The target is a Lachnospiraceae transcriptional regulator, the AbiEi antitoxin of a type IV toxin–antitoxin system, or possibly one domain of it.

Target sequence: MNLYYELLQYPIFSMKEVNALYSSERTARMALGKLLKENMVLKIRNGLYTCLSGENGGPVVNRFQIASVITPSSYVSHHTAFEYYGTADQVFYEVYVGSETRFHDFEFDGYTYHYVKEQMKEGIVFPEFGGGVRITDKERKFKEIFDIRYK

Starting minibinder: SKLLKKLAKYKAQKAVVVAKMIVIENKIKKAMKELKAAYEEKKKNPTKAVKKEIKRLNKLLVKLFSQYFKLMDKFEALRAKIEAVEAKLQ

Predicted complex (target, then binder):
Amino acid sequence: MNLYYELLQYPIFSMKEVNALYSSERTARMALGKLLKENMVLKIRNGLYTCLSGENGGPVVNRFQIASVITPSSYVSHHTAFEYYGTADQVFYEVYVGSETRFHDFEFDGYTYHYVKEQMKEGIVFPEFGGGVRITDKERKFKEIFDIRYK
Amino acid sequence: SKLLKKLAKYKAQKAVVVAKMIVIENKIKKAMKELKAAYEEKKKNPTKAVKKEIKRLNKLLVKLFSQYFKLMDKFEALRAKIEAVEAKLQ
Repeated sequence: MNLYYELLQYPIFSMKEVNALYSSERTARMALGKLLKENMVLKIRNGLYTCLSGENGGPVVNRFQIASVITPSSYVSHHTAFEYYGTADQVFYEVYVGSETRFHDFEFDGYTYHYVKEQMKEGIVFPEFGGGVRITDKERKFKEIFDIRYK
Repeated sequence: SKLLKKLAKYKAQKAVVVAKMIVIENKIKKAMKELKAAYEEKKKNPTKAVKKEIKRLNKLLVKLFSQYFKLMDKFEALRAKIEAVEAKLQ
């Protein structure tokens, strides 16, 4: 078995996915450790990993996909969601993540992920081609409402 | 008629919400423009002052978007009430 190719099936993964591939947690940790040492896998934060792409030298996942899995309830929010929908005309290096449960802010791959306390509400959607992105629908509606008022 | 008075009330309330939404939109646009400029300055000269300004602007945007979405909820609720009354007036 080639662990790297197996892990490419999981754009973002935890030790749980790696453990499921081996009969022993020790063997699983050593196998992952080798990939980390070889820079084929990157640690996003404690307990969260992604693969490095051989094509572009960066993570196989984007910041919006990462934001969507930090906690079971996490989602892309505020001006980060505005950026996702293409309305902002700029890249924000601060990623705002709504979540029911708190996480400590962390940095990964040039971005800082900020916790925002919000209860999960209606209007959280999974874009069809988002690759697991979980995002508020409200920032998309911003432009629609603006257009209705001025048209 | 009661329905016509209710319709006028909802439309007046919606107009107030729209006016408030426009104010917040202009503040968001300004903050985003300032934030873009601050990131460009950080690339040239990553001083402590520039990093602090970026933090301030990001926090301001979180607040402004939160305010806007509360108004958006009110706007959509008022639109639905207006549509329901208009359907009864047919």

Two binder helices lie across the site. There the target presents hydrophobic Phe142 and Ile145 beside charged Lys138 and Glu139, then an aromatic stretch of His78, His79, Phe82, Phe92 and Tyr96. Every structure and effect reported here is computed by a prediction model, not measured. Each mutant is made from the best design so far, the incumbent, and compared with it.

Binder Glu25 touches target Phe142 and pairs with Arg149, while binder Phe69 meets target Lys138 and Glu139. Is binding weaker or stronger with Glu25→Val and Phe69→Asp?

Result: Weaker, by prediction, and the model cannot place the binder reliably. Losing a salt bridge and setting a carboxylate near target Glu139 are both plausible, inseparable causes. The starting design stays.

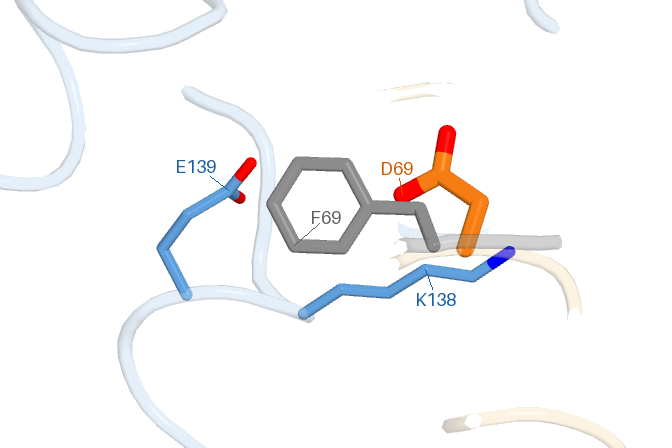
Phe69→Asp beside target Lys138 and Glu139, with the old side chain gray, the new one orange and target residues blue. Throughout, dashed lines are the polar contacts of just the one model drawn; the text goes by what most predictions agree on, which may be fewer bonds.

Binder Lys70, in the second helix, makes no lasting target contact. In what direction, if any, would Lys70→Val move binding?

Result: Upward, the model predicts. Valine makes no lasting contact either, though binder Lys36 gains a backbone hydrogen bond with target Gln90. Any benefit seems indirect. This mutant becomes the incumbent.

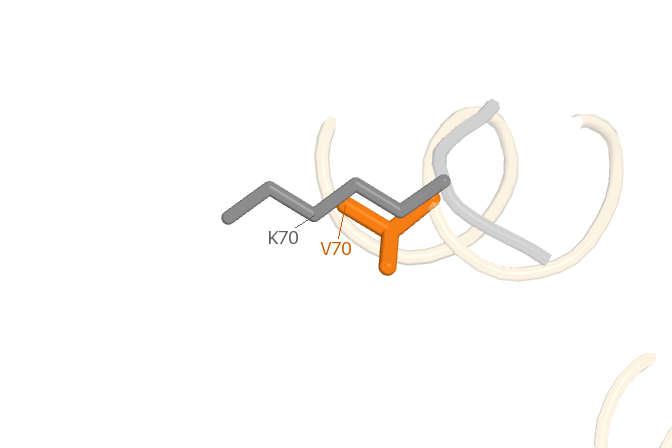
Lys70→Val, with no target residue near enough to draw.

Binder Tyr68 touches target Phe142, and binder Met72 touches target Lys138, Lys141 and Ile145. Is Tyr68→Met with Met72→Val worth synthesizing for tighter binding?

Result: Likely yes, as predicted binding improves. Both new residues contact target Phe142, and binder Phe69 reaches target His78. Smaller side chains may let the helix sit more snugly, but neither earns individual credit. Both are kept.

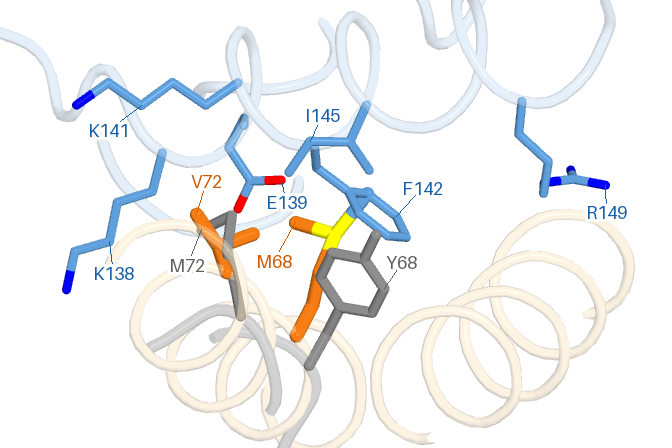
Tyr68→Met and Met72→Val near target Lys138, Lys141, Phe142 and Ile145.

Binder Phe69 now lies against target His78, Lys138 and Glu139. What does Phe69→Tyr do to complex formation?

Result: Complex formation is predicted to be favoured. Tyrosine keeps those contacts, adds target Met120, and hydrogen-bonds to Ser77, Glu139 and the His78 backbone. Its hydroxyl probably satisfies polar groups while the ring preserves packing. Tyr69 joins the incumbent.

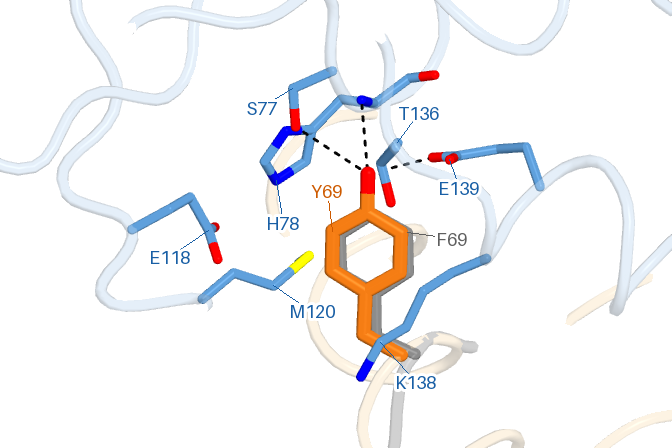
Phe69→Tyr among target Ser77, His78, Met120, Lys138 and Glu139.

Binder Leu61 rests on target His79, and binder Val62 on target His78 and Tyr96. Is binding weaker or stronger with Leu61→Arg and Val62→Gln?

Result: Far weaker in the prediction, with no dependable binding arrangement. Longer, polar side chains may fit poorly against these rings, though either mutation could be responsible. Both are dropped.

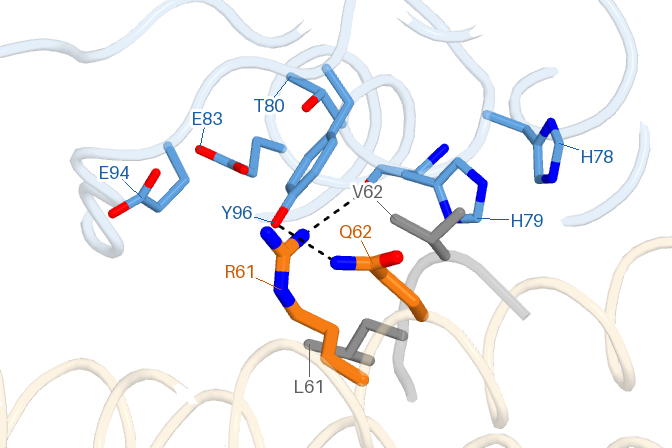
Leu61→Arg and Val62→Gln near target His78, His79 and Tyr96.

Binder Leu35, in the first helix, touches target Phe92. Which way, if any, would Leu35→Val move binding?

Result: Predicted binding stays about level. Valine still reaches target Phe92, suggesting that a shorter hydrophobe suffices, while contacts elsewhere come and go. Leu35 remains.

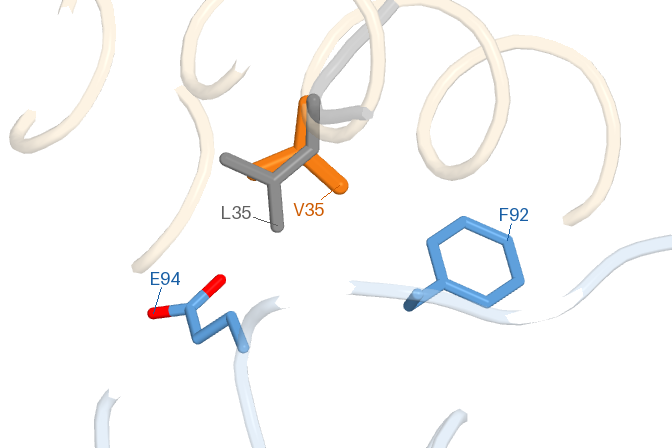
Leu35→Val by target Phe92 and Glu94, with the old binder overlaid on the new pose.

Binder Phe75 leans on target Ile145. Is Phe75→Trp worth making for a tighter binder?

Result: Probably not; modelled binding looks unchanged. The bigger ring finds only the same partner, so its extra surface apparently goes unused. The incumbent holds.

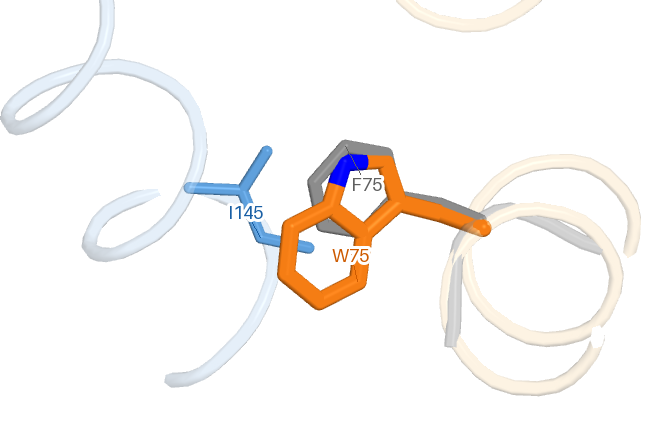
Phe75→Trp next to target Ile145.

Binder Glu25 currently contacts target Phe142 and Phe146. How does Glu25→His affect complex formation?

Result: It is predicted to leave complex formation essentially unaffected. Histidine touches both rings too, so a negative charge seems dispensable here. Glu25 is retained.

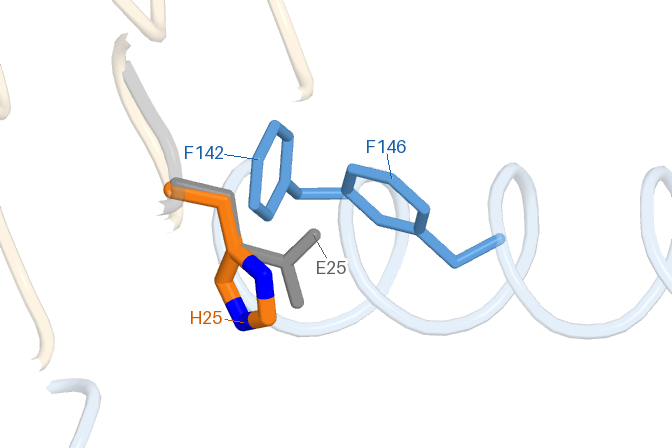
Glu25→His beside target Phe142 and Phe146.

Binder Met68 sits against target Phe142. Is binding weaker or stronger with Met68→Gln?

Result: Neither, by prediction. Glutamine, uncharged and similar in length, keeps that contact. Elsewhere, binder Lys36 gains a salt bridge to target Asp89 and binder Tyr69 loses its hydrogen bond to target Ser77, changes that may offset each other. Met68 stays.

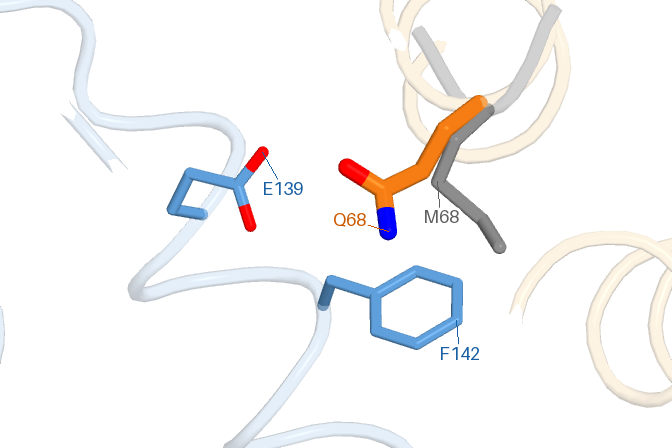
Met68→Gln near target Glu139 and Phe142.

Binder Met21, in the first helix, touches target Ile145 and Phe146. In what direction, if any, would Met21→Ala move binding?

Result: Upward, in the model. Alanine keeps both partners and adds target Phe142, perhaps because less bulk lets the helix approach closely. Further along, binder Lys36 gains target Phe92 and a hydrogen bond to the Val91 backbone, while binder Leu35 loses target Phe92. Ala21 is carried forward.

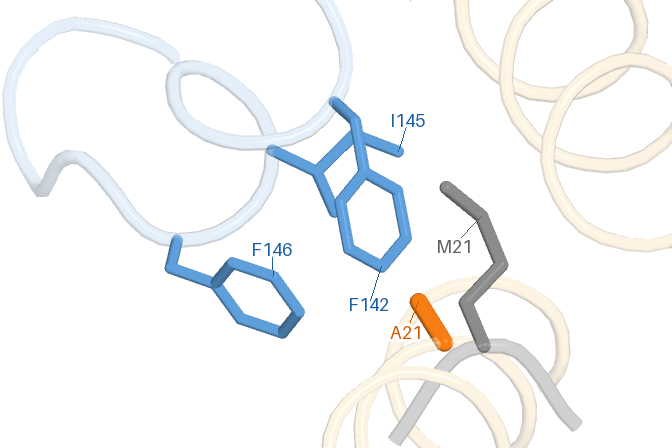
Met21→Ala against target Phe142, Ile145 and Phe146.

Neither binder Lys29 nor Ile54 touches the target consistently. Is Lys29→Met with Ile54→Val worth synthesizing for tighter binding?

Result: Probably not, since computed binding is about the same. Met29 reaches target Phe82 and Val54 stays clear, but the added contact brings no evident net benefit. Neither is adopted.

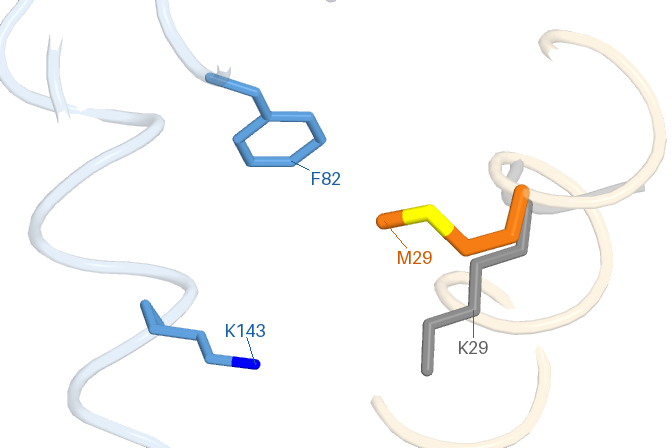
Lys29→Met near target Phe82 and Lys143.

Binder Met68 now touches target Glu139 as well as Phe142. What does Met68→Arg do to complex formation?

Result: Complex formation is predicted to be disfavoured. Arginine forms a salt bridge with target Glu139 and keeps Phe142, but the binder shifts, losing contacts from its Ala21 to target Ile145 and its Lys36 to target Val91 and Phe92. Since glutamine was tolerated, the trouble may be length or charge rather than polarity. Met68 stays.

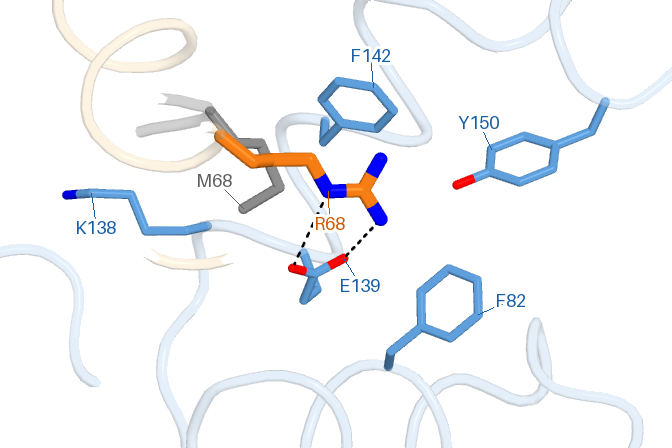
Met68→Arg among target Phe82, Lys138, Glu139 and Phe142.

Binder Met32, within the first helix, spans target His79, Phe82 and Phe92. Is binding weaker or stronger with Met32→Pro?

Result: Predicted to be weaker. Proline misses target Phe82, and binder Lys36, a turn away, loses target Gln90 and Val91. Proline lacks the backbone hydrogen a helix needs, so distortion may compound its shorter reach. The mutation is discarded.

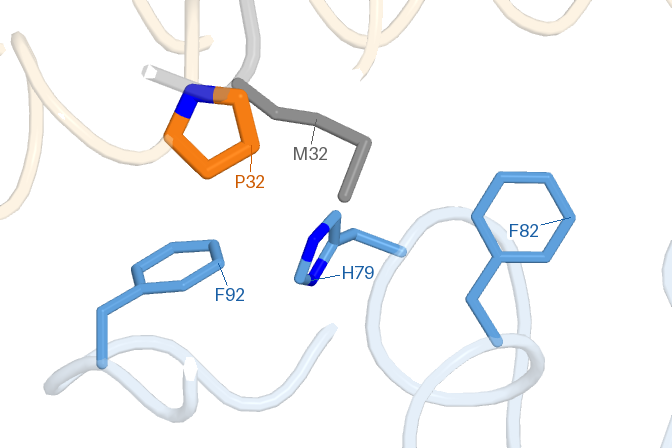
Met32→Pro by target His79, Phe82 and Phe92.

Binder Leu71 only grazes target Ile145. Which way, if any, would Leu71→Ile move binding?

Result: Upward, according to the prediction. Isoleucine's contact is just as marginal, but binder Ile24 gains target Phe142, and binder Phe75 and Arg79 gain target Ile148. The branched side chain may subtly adjust how the helices sit. This mutant becomes the incumbent.

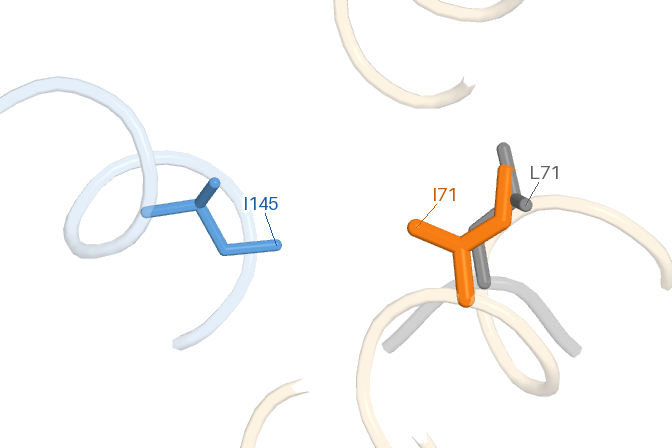
Leu71→Ile near target Ile145.

Binder Phe65 nestles against target His78, Phe82 and Glu139. Is Phe65→His worth making for a tighter binder?

Result: No, it is predicted to bind far worse. Histidine still touches target His78 and Phe82, adds His79 and hydrogen-bonds to Glu139, yet binder Glu25 loses a salt bridge to target Lys143. The smaller, polar ring is probably costlier to bury than its hydrogen bond repays. Phe65 remains.

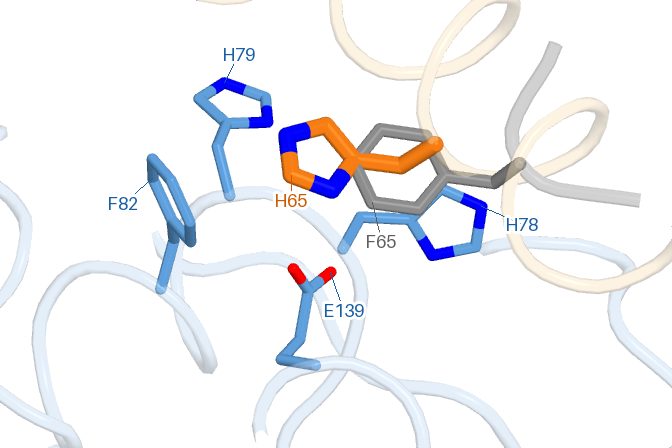
Phe65→His among target His78, His79, Phe82 and Glu139.

The best design overall carries Met21→Ala, Tyr68→Met, Phe69→Tyr, Lys70→Val, Leu71→Ile and Met72→Val. It is predicted to bind far better than the start, through a confidently modelled interface.

Final sequence: SKLLKKLAKYKAQKAVVVAKAIVIENKIKKAMKELKAAYEEKKKNPTKAVKKEIKRLNKLLVKLFSQMYVIVDKFEALRAKIEAVEAKLQ

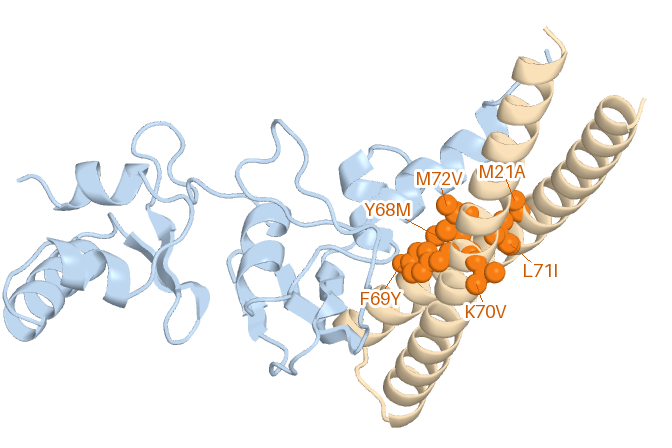
The final complex, with the target pale blue, the binder pale orange and mutated side chains as orange spheres.

What does this target want from a binder? The predictions favour a hydrophobic ring at binder position 65, against target His78 and Phe82, and tyrosine at 69, where packing combines with a hydrogen bond to target Glu139. Around target Phe142, they favour alanine at binder position 21 and the pairing of methionine at 68 with valine at 72; glutamine also serves at 68. Binder Met32 and Val62 cover the aromatic stretch, and Phe75 covers target Ile145 and Ile148. Val70 and Ile71 appear to help indirectly, while binder positions 25, 35 and 75 tolerate the single substitutions tried.

On the binder, the predictions argue against histidine at 65, arginine at 68, proline at 32, arginine at 61 with glutamine at 62, and valine at 25 with aspartate at 69. A new polar bond appears to pay only when the surrounding fit survives.